Client: One arginine stands out on this target: it lies on a strand in the middle of the site, with its positive charge within reach of a binder. The target is a MarR family transcriptional regulator from Alphaproteobacteria, a family of DNA-binding proteins, and the sequence may be only one domain of it.
Target sequence: MNVIAPIFGGTSDSLHMRINRARERVVAPIRAFAARSHLTEQQWRILTVLEEQGPMDATRLSEQCGLLLPSQTRIIQTLMEKALVSRCRDLRDRRRQTLAITDAGRAVVSDHAEDLAMLSARIESRLGRKRLATLIELLDELERI
The binder is a 63-residue minibinder with three helices.
Starting binder sequence: MKTKEELYAELVKAAKAETKAFHKAQRVYKENGGDDKAYEEFDNSKELKDYEKAKKAYDEALK
What does the binder do with that arginine, and how are the edits judged?

Consultant: The arginine is the target's R87, and the binder's E18, on helix 1, forms a salt bridge with it. Helix 1 supplies most of the modelled interface: Y8, L11, V12, A15, K16, T19, F22, H23 and Y29 all touch the target. Helix 2 adds Y39, and K55, Y58, D59 and L62 contribute near the binder's end. The structures are computed, and so is each edit's effect, which is read from how well a structure prediction model rates the interface; nothing here is measured. Each edit is compared with the best design so far, the reference.

Client: Round one changes two helix 1 residues together, V12N and A15Y. What happens?

Consultant: The pair is predicted to be strongly deleterious, so the starting design stays the reference. There, V12 rests against the target's K82, and the small A15 fits against E81 and A83. With both edits, the model no longer places the binder with confidence. Tyrosine is far bulkier than alanine and may not fit, but the edits come together, so neither can be blamed alone.

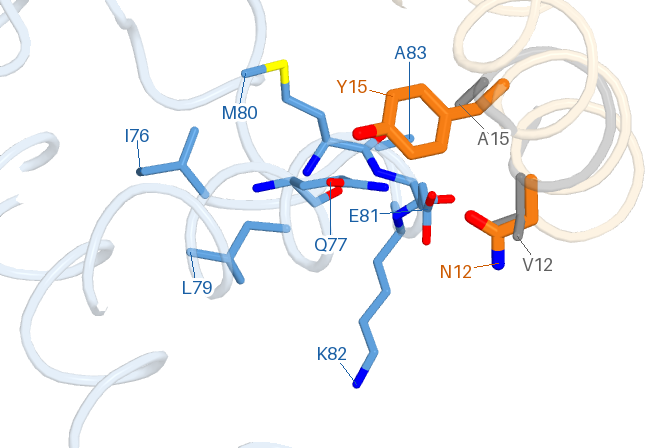
A15Y and V12N laid onto the earlier design's pose, with old side chains in gray, new ones in orange and target residues I76, Q77, L79, M80, E81, K82 and A83 in blue. Here and below, any dashes link polar atoms that lie close in one sampled model; the description keeps to bonds found in a majority of the models.

Client: Round two keeps position 12 greasy with V12I and adds F42W on helix 2. Is that gentler?

Consultant: No, this pair is also predicted to weaken binding greatly, and the reference is unchanged. V12 touches K82, while F42 makes only marginal contact with R87. Both edits keep a hydrophobic side chain and make it larger, yet confidence in the binding pose is lost. Extra size may be the problem, though the contacts don't show which edit matters.

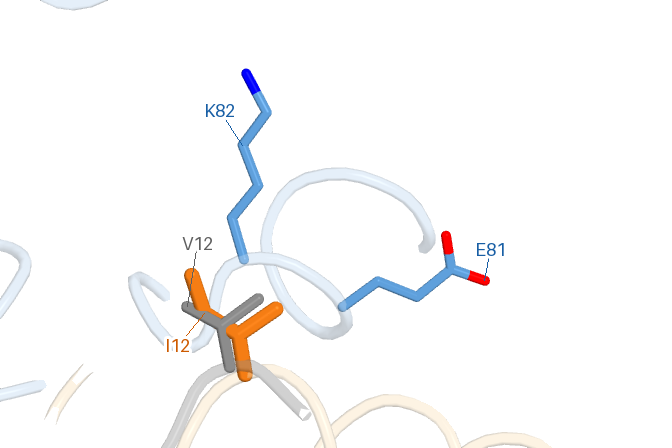
V12I beside target residues E81 and K82.

Client: Round three is a single edit on helix 1, K16M. Does the lysine matter?

Consultant: It seems to: K16M is predicted to be strongly deleterious and isn't kept. In the reference, K16 lies against the target's E81. Methionine is of similar length but has no charge, and the prediction no longer settles on a reliable pose. A likely reason is that a positive side chain suits a spot beside an acidic residue.

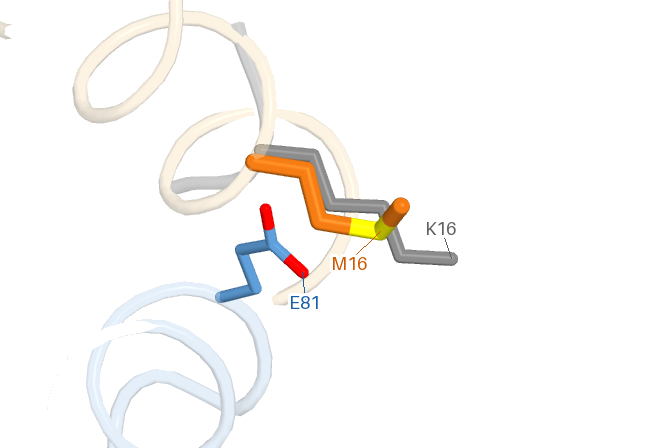
K16M laid onto the earlier design's pose, beside target residue E81.

Client: Round four puts an acid on helix 2, F42E, close to R87. How does it do?

Consultant: Binding is predicted to weaken greatly, and F42 stays. On charge alone, glutamate near arginine looks attractive, but no dependable pose comes out. F42 has only slight contact with R87, so the interface doesn't explain so large a loss. Perhaps the phenylalanine matters more to the binder's own packing.

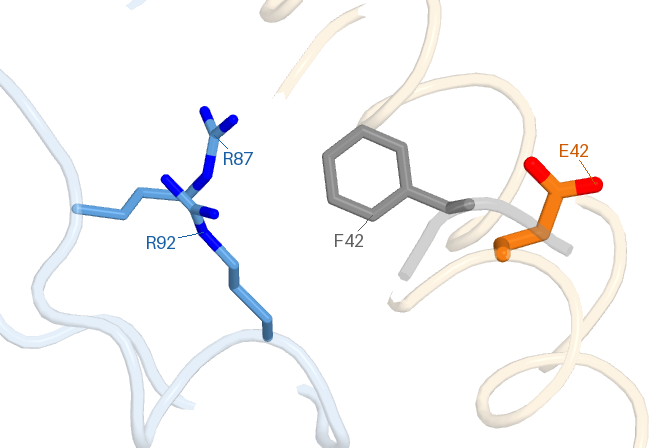
F42E laid onto the earlier design's pose, near target residues R87 and R92.

Client: Round five replaces the acid that meets R87 and trims a tyrosine on helix 2: E18W with Y39F. What is the verdict?

Consultant: Strongly deleterious, by prediction, so both original residues remain. E18 has its salt bridge to R87, and Y39 rests against the target's R94. After the edits, neither contact can be relied on, because the pose itself is uncertain. Tryptophan can't replace glutamate's negative charge, which may be the main loss, but this round doesn't separate E18W from Y39F.

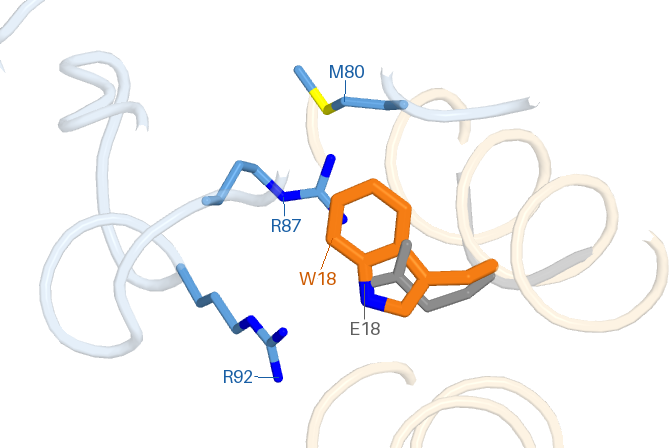
E18W laid onto the earlier design's pose, with target residues M80, R87 and R92.

Client: Round six moves to helix 3, with E52D and Y58H. Do these matter?

Consultant: Together they are predicted to weaken binding greatly, and the reference stands. E52 has no steady contact with the target, whereas Y58 sits against A104. Histidine is smaller and more polar than tyrosine, so it may cover that alanine less well. That is only a suspicion, since E52D is present too and the binding pose is no longer confident.

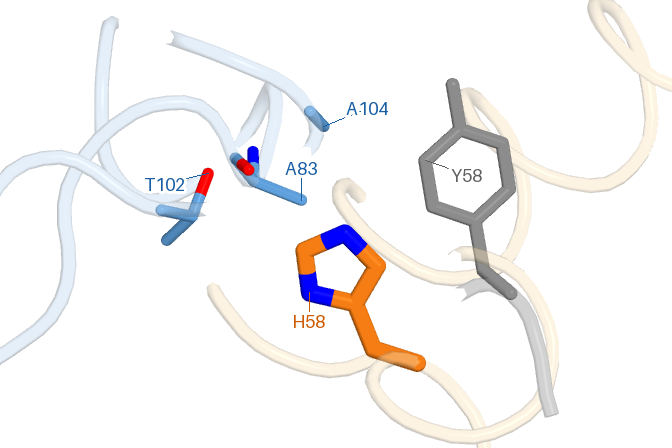
Y58H laid onto the earlier design's pose, with target residues A83, T102 and A104.

Client: Round seven tests E18Y by itself. Can an aromatic ring with a hydroxyl stand in for the acid?

Consultant: Not according to the model, which predicts a strongly deleterious effect. E18 therefore stays, with its salt bridge to R87. Tyrosine could still lie against an arginine, but it normally carries no negative charge, and the model finds no trustworthy pose. Here the edit is alone, so the loss does belong to position 18.

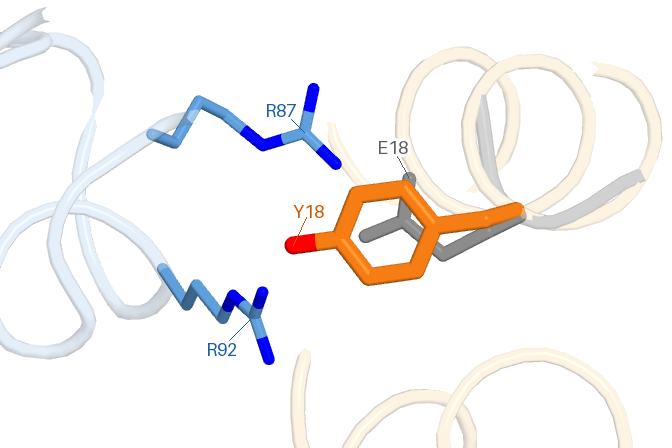
E18Y laid onto the earlier design's pose, near target residues R87 and R92.

Client: Round eight is H23N, further along helix 1. What changes?

Consultant: This edit is predicted to be beneficial, and H23N enters the reference. H23 merely rests against the target's Q77; N23 forms a hydrogen bond with it. Asparagine is smaller than histidine, and its amide is a natural polar match for glutamine's, which probably accounts for the gain.

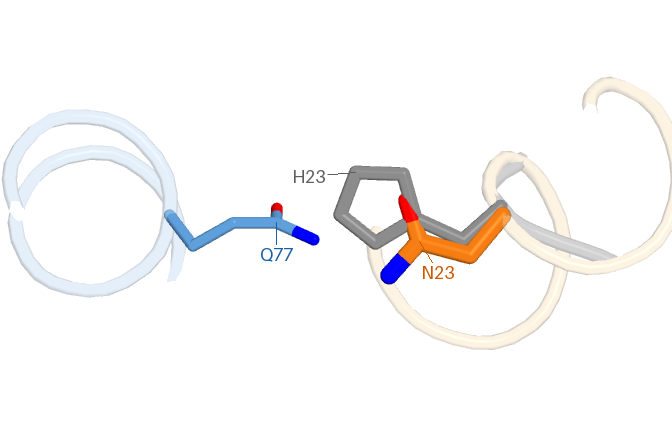
H23N beside target residue Q77.

Client: Round nine, now on the design with N23, is Y29H at the far end of helix 1. Does the smaller ring hold up?

Consultant: It is predicted to be neutral, so Y29 is retained. The tyrosine lies against the target's R95, and the histidine has only fleeting contact there. Elsewhere, the binder's D43 gains a salt bridge with the target's R89. That gain may offset the lost contact.

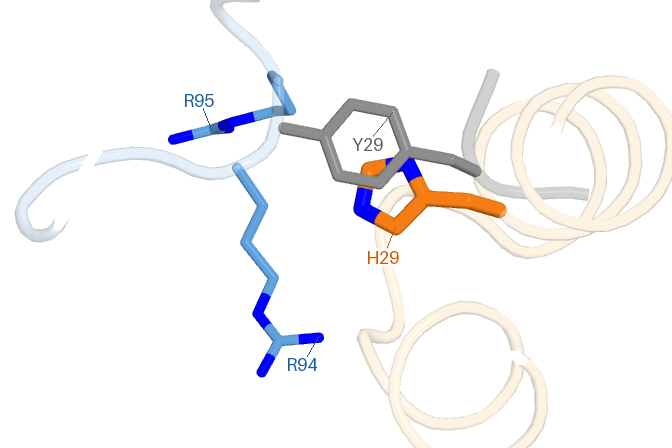
Y29H near target residues R94 and R95.

Client: Round ten is T19N, one position along from E18. What does asparagine do there?

Consultant: It is predicted to strengthen binding, and T19N joins H23N in the reference. T19 only touches the target's E81, while N19 forms hydrogen bonds with both Q77 and R87. There is a price: A15 loses its contact with E81, and Y29 now has only slight contact with R95. The new polar bonds probably outweigh those losses.

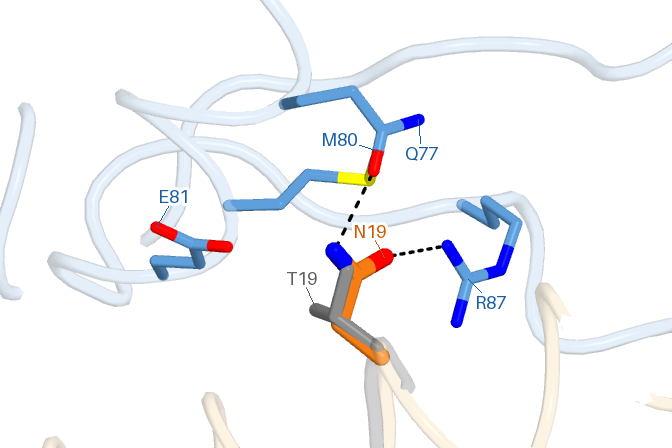
T19N among target residues Q77, M80, E81 and R87.

Client: Round eleven repeats E18Y, this time beside N19 and N23. Does the new setting rescue it?

Consultant: No, it is again predicted to be strongly deleterious, and E18 stays. The salt bridge with R87 disappears, leaving Y18 with only a glancing contact. The binder also shifts on the target, and N19 loses its hydrogen bond to Q77. Losing the negative charge beside R87 fits the result in both settings.

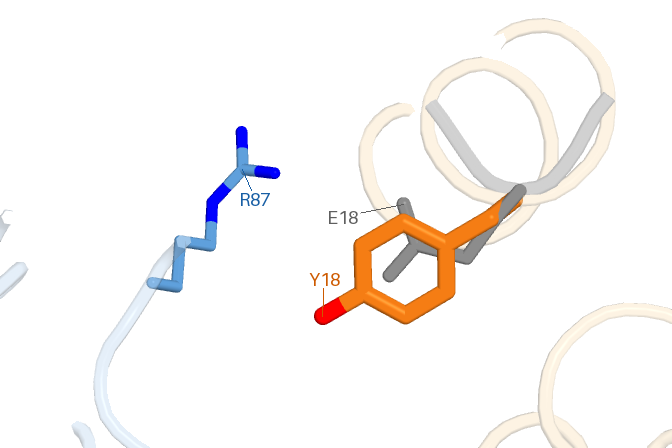
E18Y beside target residue R87.

Client: Round twelve is A15I, a branched hydrophobic residue in place of alanine. Is there room?

Consultant: Apparently not: A15I is predicted to weaken binding greatly and is dropped. In the current reference, A15 lies against the target's A83. Isoleucine is also hydrophobic but considerably larger, and with it the model can't place the binder confidently. Size is the likeliest objection, since the greasy character is kept.

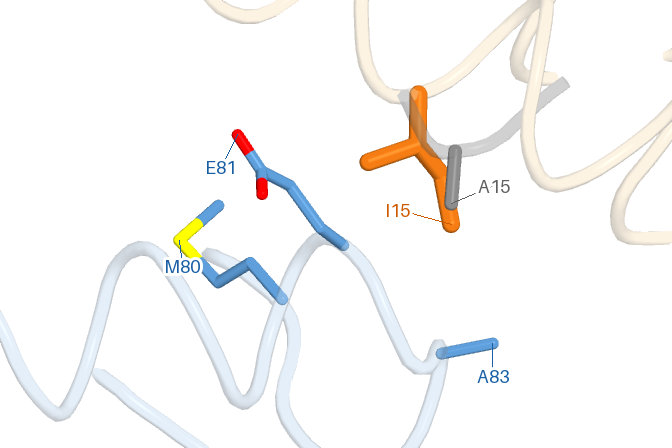
A15I near target residues M80, E81 and A83.

Client: Round thirteen returns to position 29 with a larger ring, Y29W. Does it help?

Consultant: It is predicted to make no real difference, so the tyrosine stays. Y29 has only slight contact with R95 in this reference, and W29 rests against it properly. The added contact isn't matched by a better prediction, perhaps because this spot counts for little.

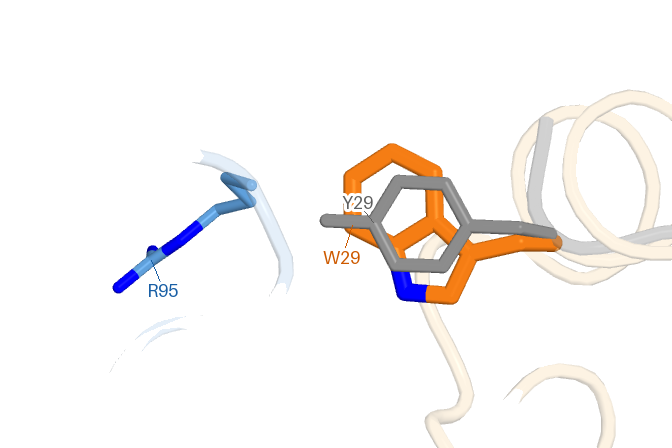
Y29W beside target residue R95.

Client: Round fourteen is F22Y on helix 1, which adds only a hydroxyl. Is that enough to matter?

Consultant: Yes, the edit is predicted to be beneficial, and Y22 becomes part of the reference. F22 lies against the target's R87 and Q97. Y22 keeps both contacts and adds a hydrogen bond to Q97. The ring is retained while the hydroxyl gives the polar glutamine a partner, the probable source of the gain.

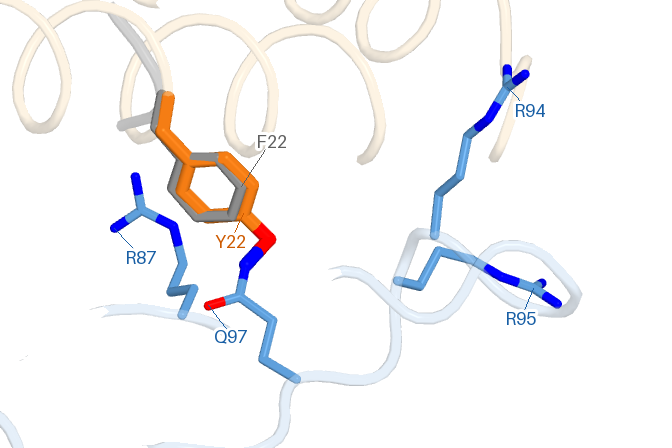
F22Y among target residues R87, R94, R95 and Q97.

Client: Round fifteen is D59N on helix 3. The binder's D59 sits near the target's D103, two acids side by side. Does removing one charge pay off?

Consultant: The effect is predicted to be neutral, so D59 remains. N59 still touches D103 and gains a hydrogen bond to it, without the like charges. Y8 also picks up contact with A104, but K55 loses its contact with T102. The local chemistry looks better, yet the overall prediction doesn't move, and the contacts don't fully explain why.

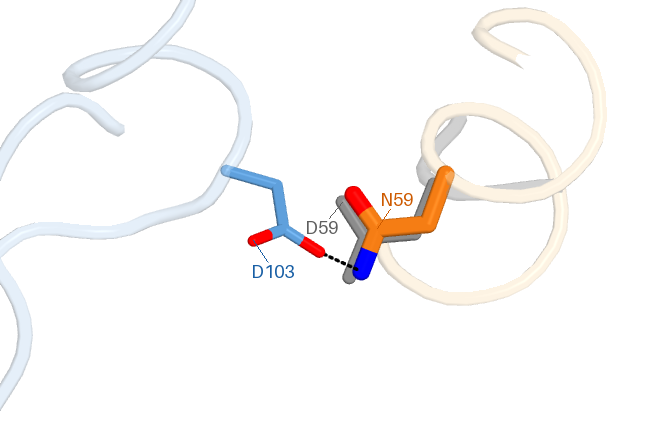
D59N beside target residue D103.

Client: Round sixteen pairs L11F on helix 1 with L62P near the binder's end. What do they do together?

Consultant: The pair is predicted to strengthen binding, and both edits are carried forward. L11 rests against A83; F11 keeps that contact and reaches T102. L62 touches D103, while P62 has no steady contact with the target. Y8 gains L84 and A104, Y58 gains D103, and K55 loses T102. The larger aromatic ring may account for the wider contact, but no round tests either edit alone, so the credit stays shared.

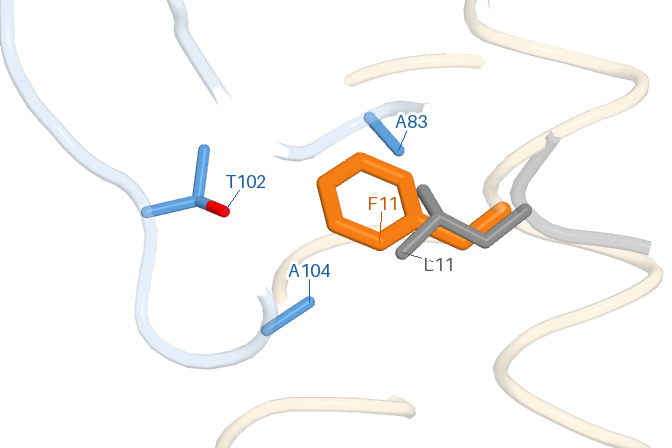
L11F beside target residues A83, T102 and A104.

Client: Which design comes out best overall, and what does it carry?

Consultant: The round sixteen design does, predicted to be far better than the start. It carries L11F, T19N, F22Y, H23N and L62P.
Final binder sequence: MKTKEELYAEFVKAAKAENKAYNKAQRVYKENGGDDKAYEEFDNSKELKDYEKAKKAYDEAPK
Its modelled interface is confident, though whether it really binds is unknown.

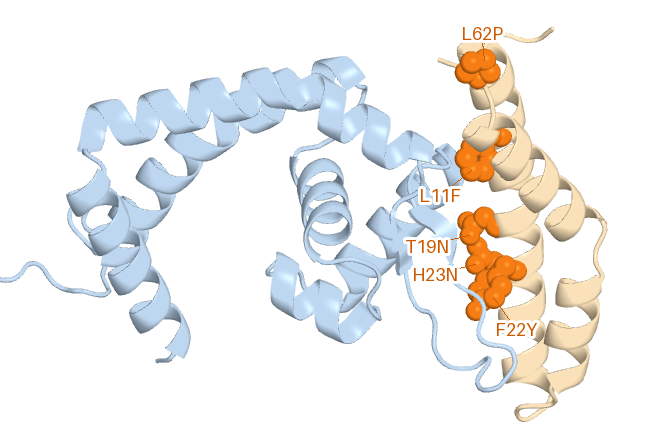
The whole final complex, with the target in pale blue, the binder in pale orange and the side chains that differ from the start as orange spheres.

Client: What does this target want from a binder, then?

Consultant: The predictions favor a helix 1 that matches the target residue by residue. At position 18, facing R87, they favor an acid: tyrosine fails there twice on its own, and tryptophan fails alongside another edit. At position 16, beside E81, lysine is preferred to the uncharged methionine.

Positions 19 and 23 suit asparagine, whose hydrogen bonds reach Q77 and, from N19, R87 as well. Position 22 favors an aromatic ring with a hydroxyl, lying against R87 and bonding to Q97.

Position 15, against A83, should stay small: isoleucine fails alone, and tyrosine fails in a pair. V12 is best left as it is, with less certainty, because both of its replacements are tested only in pairs. Phenylalanine at 11 looks promising over A83 and T102, but its benefit isn't separated from that of L62P.

Elsewhere, F42 is worth keeping even though it hardly meets the target, and Y58 probably is too, though its only test includes a second edit. In the final model, the binder's E40 and D43 also form salt bridges with R94, which suggests that acids suit this arginine-rich edge. Positions 29 and 59 are tolerant: the edits tried there change little. Above all, the predictions advise against giving up the charges at 16 and 18 or crowding position 15.